Nanobody variants against an ArsR family transcriptional regulator

The target is an ArsR family transcriptional regulator from Gammaproteobacteria.

Target sequence: MDKYNIFAQDQRMLLLHFLAENNNSANDEVLQDCLRLYGHRISRDVVRTQLNWLAEQGLVNVSDFGHLRIGKLTARGFDVSQNQATVEGVKKNPFIDGFR

Starting nanobody, numbered sequentially along the chain: EVQLLESGGGLVQPGGSLRLSCAASGFIDDKDVMSWVRQAPGKGPEWVSGILPRVNIAYYARSVKGRFTISRDNSKNTLYLQMNSLRAEDTAVYYCARTDIENFDPSGGVNFDYRGQGTLVTVSS

Modelled complex:
Amino acid sequence: MDKYNIFAQDQRMLLLHFLAENNNSANDEVLQDCLRLYGHRISRDVVRTQLNWLAEQGLVNVSDFGHLRIGKLTARGFDVSQNQATVEGVKKNPFIDGFR
Amino acid sequence: EVQLLESGGGLVQPGGSLRLSCAASGFIDDKDVMSWVRQAPGKGPEWVSGILPRVNIAYYARSVKGRFTISRDNSKNTLYLQMNSLRAEDTAVYYCARTDIENFDPSGGVNFDYRGQGTLVTVSS
């Protein structure tokens, strides 16, 4: 988390955004592709690191299914993804506040 | 080899709506980004929107966000672009394109390895 806070904050925001857009649940391979679509070239291990951080904050639930790591939004995670709540370490979602 | 065929272009008044379709023949990998790219007269290509094949996760150029919606029907191997609130500056030939996600750059142009012949959209009174 702490070494790369600026990048991590953006990645966390995008993960919550993609989970919300994907019926509140997605595996780490899908999430990695979504981040790439938005110009972020990060490893699957980094995706898992950010999912675990979000779980520690109570924003997602993490589970494993085979070789996949599944992230599921909690109610609070959804609220943060919609800018209805704030968590330090998560960037404000620019896709919700009328930011084009 | 993949072949792409765009349709649905035409003449429409400002503020109007139009839906473009892109029929794909051949295999589209789930790691491919399917995109719409447009080229206005006398200008270079401009990336408009892209979507991942298996999920409804899409990305849009700032100039069209909120007005255009990209979607895909996997059962028909067809890509759509719903264009609302059209403006004169949207006048262009619209192309459907395929790019490997590893080579995808939303801030630049889309790789032209696989694109169709285009469909003309004219927004004029």

All structures and binding changes here come from computation, not from laboratory measurement.

What does V55Q, in CDR2, do to the starting nanobody? Predicted affinity falls, so Val55 stays. The model cannot place either version on the target with confidence, leaving no contacts to explain the difference.

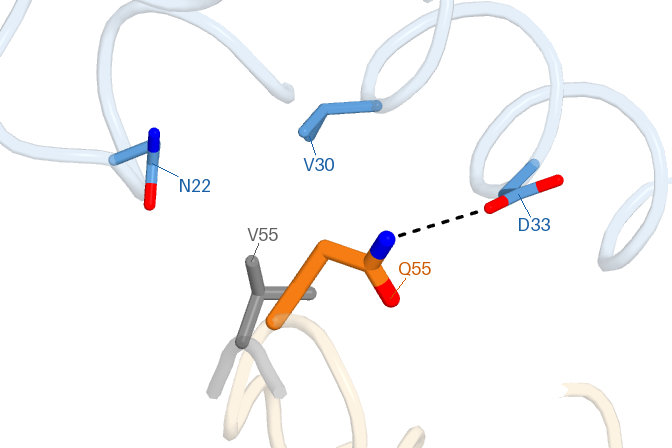
V55Q, with the old side chain in gray, the new one in orange, and target Asn22, Val30 and Asp33 in blue. Dashes in these pictures mark polar contacts in a single prediction; the text counts only contacts that most of the models share.

How does K31R, in CDR1, compare with the start? This variant is far more likely to bind, by the model, and becomes the best design so far. The nanobody now has a defined pose, in which Arg31 forms a salt bridge with Asp33 on a target helix. Arginine's broad guanidinium group may engage that carboxylate better than lysine's amine, despite the positive charge of target Arg36 nearby.

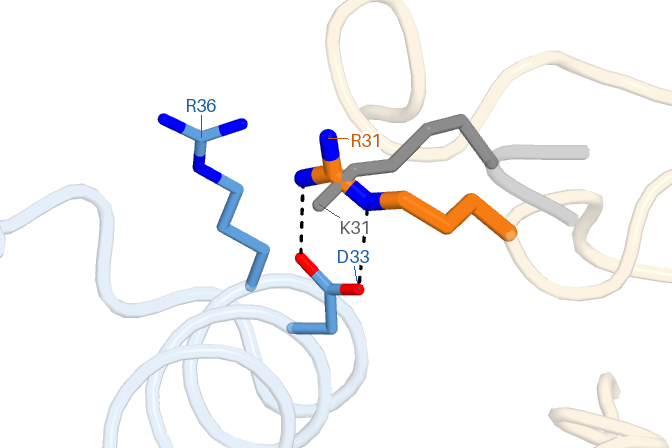
K31R beside target Asp33 and Arg36.

With Arg31 in place, what follows from G50L in CDR2? The substitution is predicted to be strongly deleterious and is dropped. Gly50 only grazes target Leu37, and with leucine there is no reliable pose. The site probably lacks room for a bulky side chain.

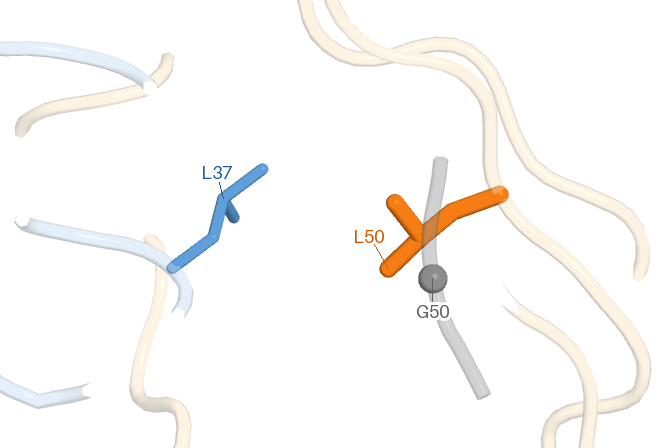
G50L beside target Leu37.

What is the effect of Y59H, also in CDR2? It is expected to enhance affinity and joins K31R in the best design so far. Histidine lies against target Leu37 and Tyr38 just as tyrosine does, while the binder's Leu52 and Ile101 lose contact with Leu37. The smaller ring may fit more comfortably, but the contacts alone do not explain the gain.

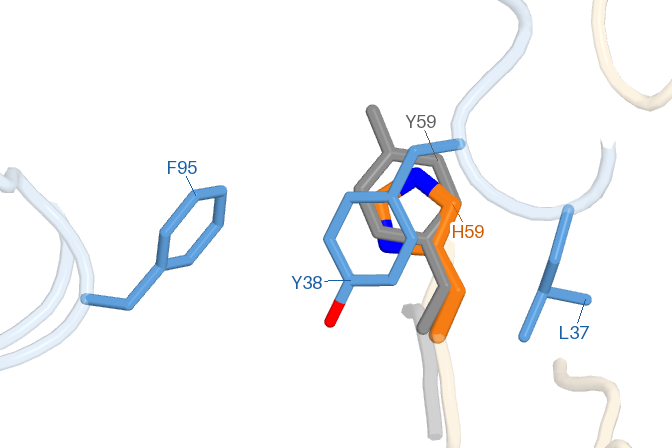
Y59H with target Leu37, Tyr38 and Phe95.

What happens when R54W trades a charge in CDR2 for a large aromatic group? Predicted affinity is about unchanged, and Arg54 is retained. Arginine forms salt bridges with target Glu29 and Asp33 and rests on Val30, whereas tryptophan makes no consistent contact. New packing elsewhere may compensate: binder Leu52 meets target Leu37, and binder Ile57 meets target Cys34.

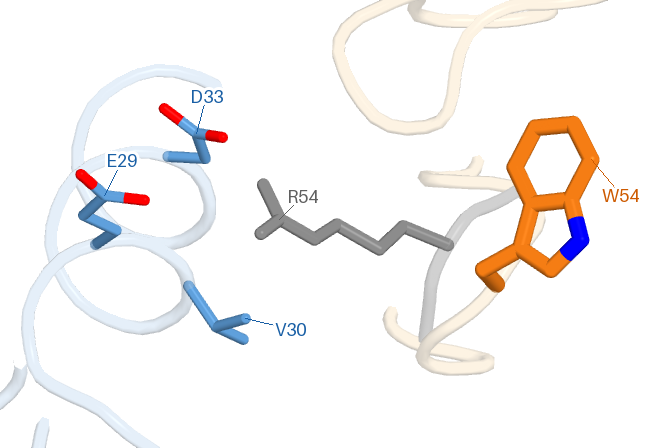
R54W with target Glu29, Val30 and Asp33.

How does the design respond to I101L, an exchange of isomers in CDR3? It becomes much less likely to bind, by the model, so isoleucine stays. Ile101 sits against target Asp33 and Arg36, while the leucine variant cannot be placed reliably. Since the two residues are alike in size and hydrophobicity, the position of the branch probably matters.

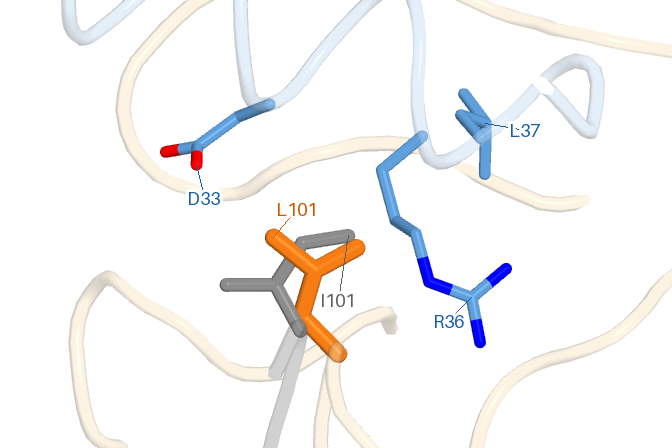
I101L with target Asp33, Arg36 and Leu37.

What comes of F104Y, which adds a hydroxyl to a CDR3 ring? Predicted affinity falls sharply, and the variant is set aside. Phe104 makes a hydrophobic contact with target Leu37, but with tyrosine no clear pose emerges. The hydroxyl may crowd the site or be buried without a partner.

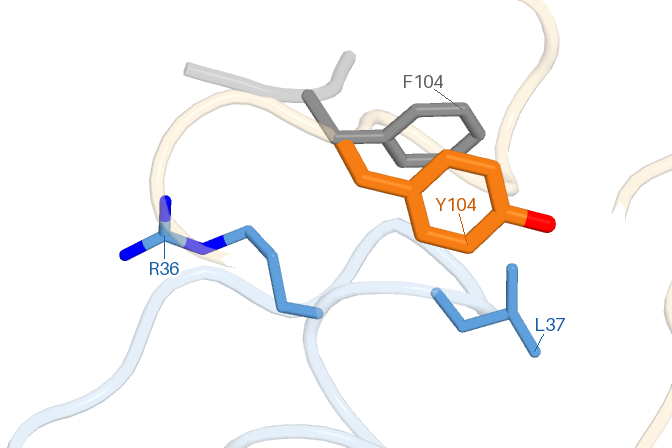
F104Y laid onto the earlier design's pose, with target Arg36 and Leu37.

What does reversing a charge with R54E do? It is expected to reduce affinity greatly and is not kept. Arginine's salt bridges to target Glu29 and Asp33 give way to a complex the model cannot settle. Because tryptophan is tolerated without those bridges, repulsion between glutamate and the acidic patch is a likelier cause than their loss alone.

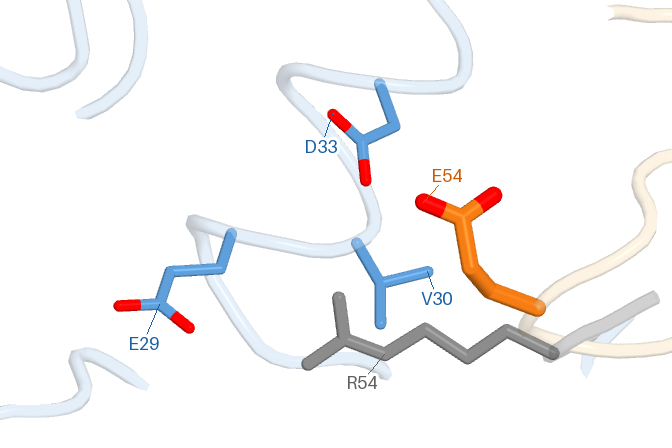
R54E with target Glu29, Val30 and Asp33.

How does trimming a side chain with V55A turn out? The substitution is predicted to be neutral, and valine remains. Val55 touches target Asn22 and Val30, while alanine makes a backbone hydrogen bond to Asn22. Binder Arg54 gives up target Glu29 and Val30 for packing against Asp33, and binder Ile57 gains target Cys34 and Leu37. These gains and losses appear to cancel.

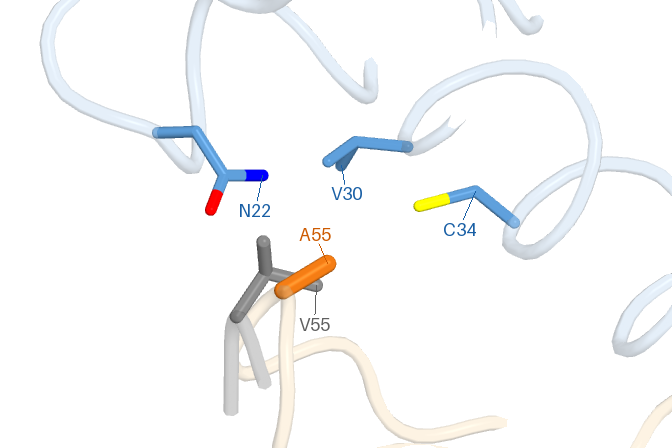
V55A with target Asn22, Val30 and Cys34.

What if F104I replaces the CDR3 ring with a branched aliphatic group? By the model, binding is far less likely, so Phe104 stays. Phenylalanine leans on target Leu37, whereas the isoleucine variant has no dependable pose. Hydrophobicity alone seems insufficient, and the ring's reach or flat shape may be needed.

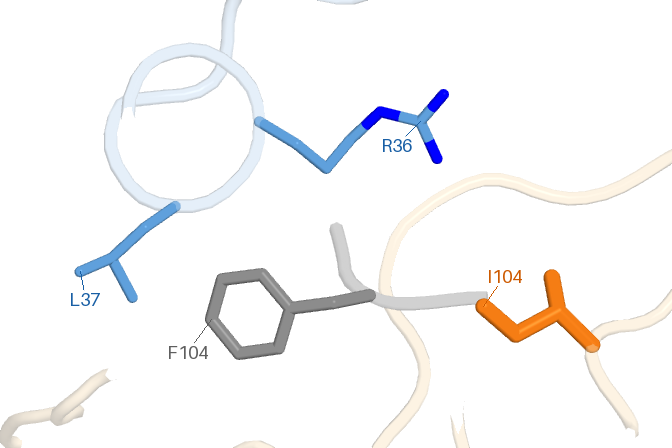
F104I laid onto the earlier design's pose, with target Arg36 and Leu37.

What does P53V, in CDR2, change? Predicted affinity rises, and the best design so far now carries K31R, Y59H and P53V. Neither proline nor valine touches the target consistently, so the effect is probably indirect, perhaps a loop adjusting once proline's backbone constraint is gone. Binder Arg54 gains packing against target Asp33 and binder Ile101 against target Leu37, while binder Val55 loses target Val30.

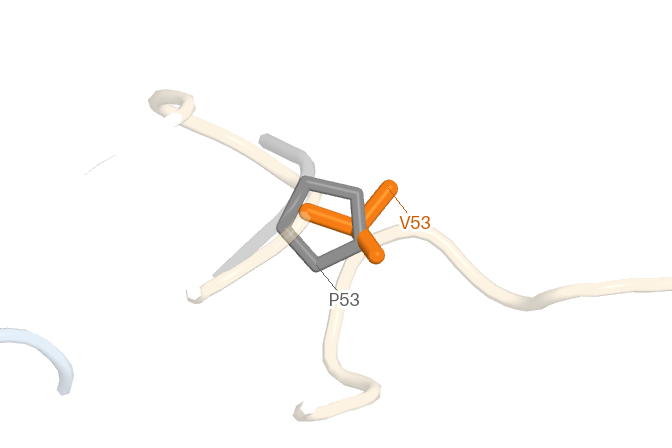
P53V, with no target residue close enough to be drawn.

How does F104Y fare now that Val53 is present? It is again predicted to be strongly deleterious and is dropped. Here Phe104 both contacts target Leu37 and makes a backbone hydrogen bond to Arg41 in a target loop, while tyrosine leaves the pose uncertain. The same result in two backgrounds suggests that the hydroxyl itself is unwelcome.

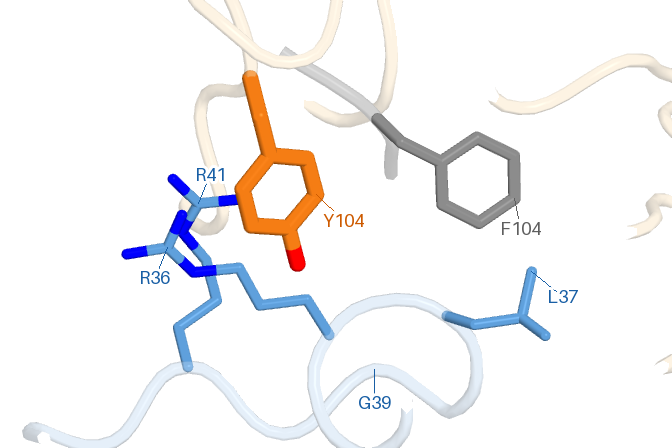
F104Y laid onto the earlier design's pose, with target Arg36, Leu37, Gly39 and Arg41.

What is the result of V33M in the binder's CDR1? Predicted affinity drops steeply, so valine is kept. Val33 fits against target Leu37, which the longer methionine only brushes. Binder Glu102 loses its salt bridge with target Arg36, and binder Arg54 its packing against target Asp33. The binder's Arg31, Leu52 and Val55 gain target Glu29, Leu37 and Val30, respectively, which suggests an interface shifted into a poorer fit despite the new contacts.

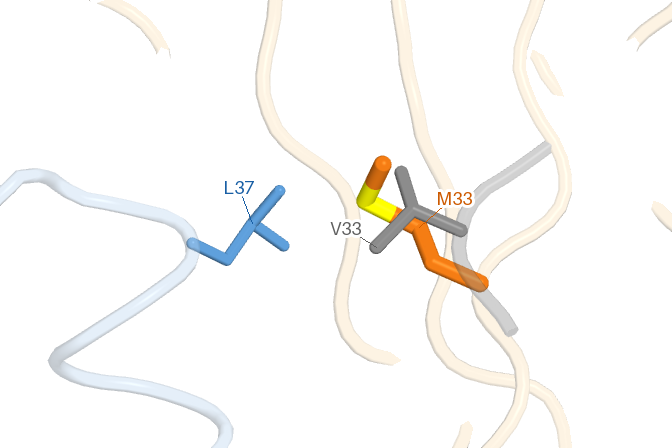
V33M beside target Leu37.

How does a flexible side chain perform in CDR2, with I57M? The variant is about as likely to bind, by the model, and is not adopted. Ile57 contacts target Phe18 and Glu21. Methionine keeps Phe18 and exchanges Glu21 for Cys34, Leu37 and Tyr38. This largely hydrophobic surface seems to accept more than one packing arrangement.

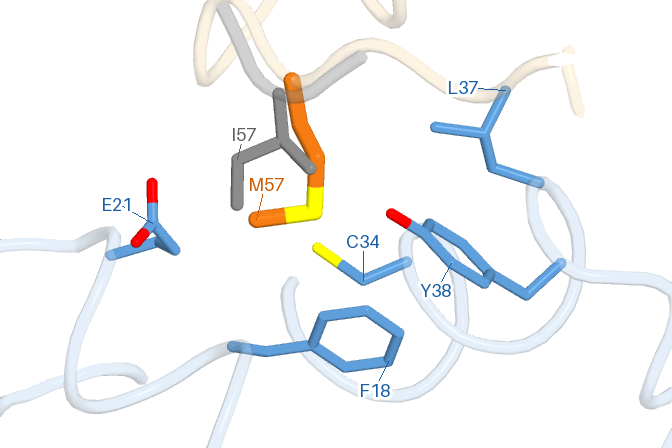
I57M with target Phe18, Glu21, Cys34, Leu37 and Tyr38.

What does one more carbon do in V55I? It is expected to reduce affinity, and Val55 stays. Valine now rests on target Asn22 alone, while isoleucine also reaches Val30 and Cys34. Binder Ile57 gains target Cys34, but binder Arg54 loses its packing against target Asp33. With alanine neutral and glutamine unfavorable, extra bulk here may be the problem.

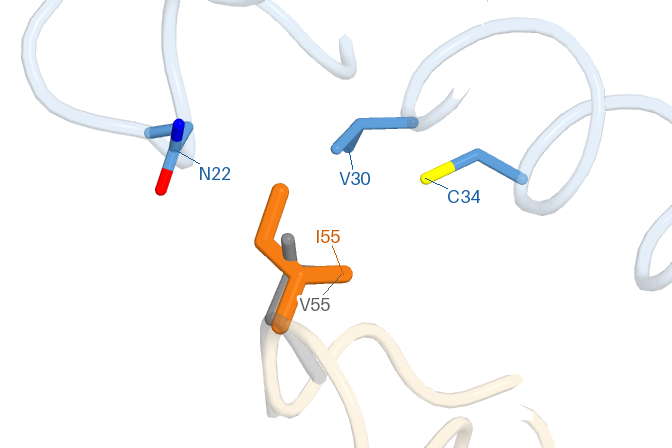
V55I with target Asn22, Val30 and Cys34.

What happens when F104D puts an acid in CDR3? Predicted affinity falls a long way, and the substitution is discarded. Phenylalanine's contacts with target Leu37 and Arg41 give way to an unresolved pose. Although the target has arginines nearby, a short, charged side chain is presumably a poor partner for leucine.

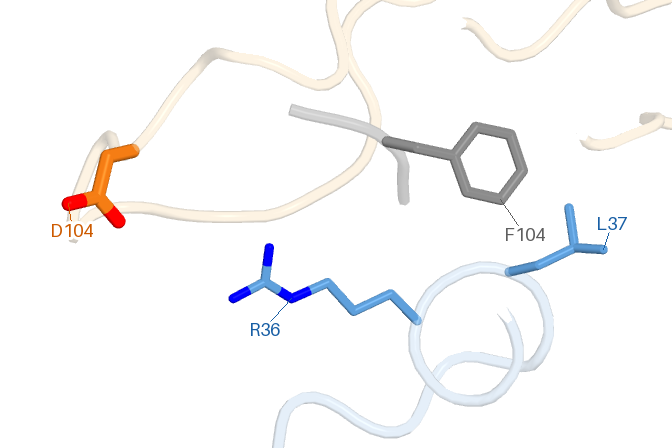
F104D laid onto the earlier design's pose, with target Arg36 and Leu37.

How does the aromatic ring of I57F compare with isoleucine? It is predicted to be neutral, so Ile57 remains. Phenylalanine keeps the contacts with target Phe18 and Glu21 and adds Asn22 and Cys34, while binder Leu52 gains target Leu37. There appears to be room for a ring, but no clear reward for it.

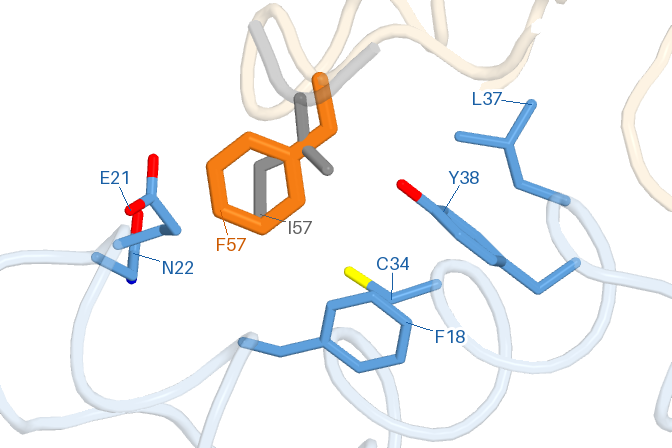
I57F with target Phe18, Glu21, Asn22 and Cys34.

What does R54H do? The variant is less likely to bind, by the model, and arginine is retained. Arg54 lies against target Asp33 and forms a salt bridge with it, whereas histidine only skims Val30. Binder Val55 and Ile57 gain target Val30 and Cys34, respectively. The lost bridge may go uncompensated here, though the neutral result for tryptophan, before P53V, shows that losing it is not always costly.

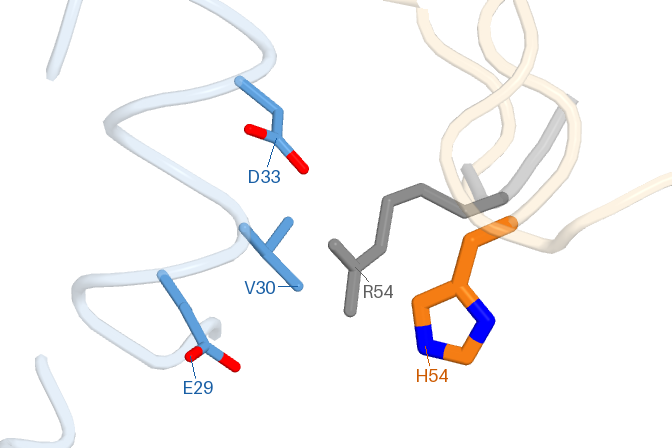
R54H with target Glu29, Val30 and Asp33.

What is the outcome of I57Y? It is expected to reduce affinity severely, so Ile57 stays. Tyrosine keeps isoleucine's packing against target Phe18 and Glu21, adds Cys34, and hydrogen bonds to the backbone of Phe18, Glu21 and Asn22. Binder Leu52 also gains target Leu37. These contacts do not explain the loss. Since phenylalanine is neutral, burying the hydroxyl may cost more than its hydrogen bonds repay.

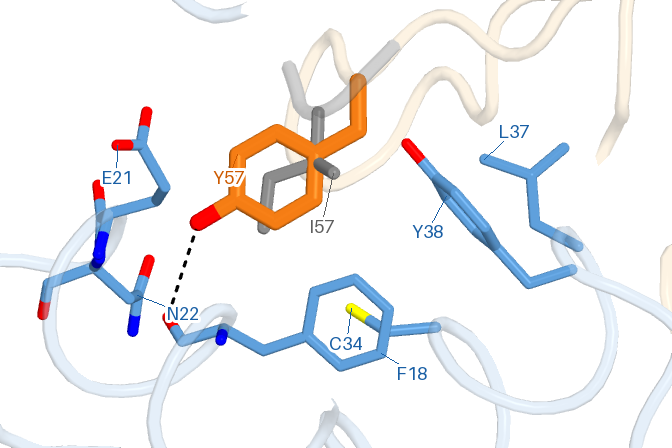
I57Y with target Phe18, Glu21, Asn22 and Cys34.

The best design overall carries K31R, P53V and Y59H. By the model, it is far more likely to bind than the start, and its interface is predicted with moderate confidence.

Final sequence: EVQLLESGGGLVQPGGSLRLSCAASGFIDDRDVMSWVRQAPGKGPEWVSGILVRVNIAHYARSVKGRFTISRDNSKNTLYLQMNSLRAEDTAVYYCARTDIENFDPSGGVNFDYRGQGTLVTVSS

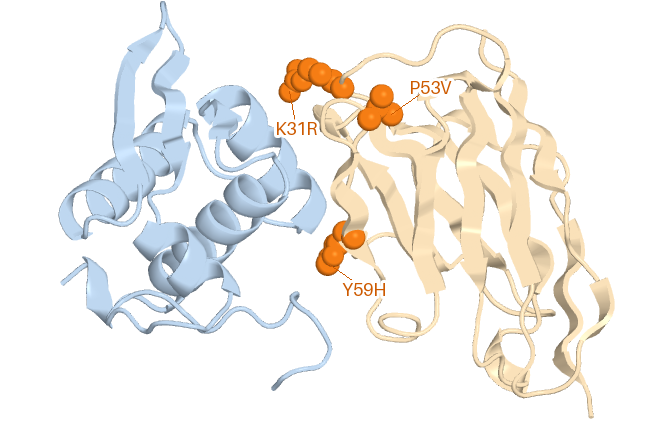
The whole final complex, with the target in pale blue, the binder in pale orange and the side chains that differ from the start as orange spheres.

The predictions favor a binder that surrounds the target's helical Leu37 with closely fitting side chains: valine at 33, histidine at 59, isoleucine at 101 and phenylalanine at 104, with glycine nearby at 50. They also favor complementary charges, with binder Arg31 and Arg54 pairing with target Asp33, and binder Glu102 with target Arg36. Within CDR2, they prefer valine to proline at 53, a residue no larger than valine at 55, and a nonpolar one at 57, where isoleucine, methionine and phenylalanine do about equally well.

The changes to avoid, according to the predictions, are leucine at 50 or 101, methionine at 33, glutamate or, less severely, histidine at 54, tyrosine at 57, and tyrosine, isoleucine or aspartate at 104. On this surface, added contacts do not by themselves raise predicted affinity, and shape and charge appear to matter more.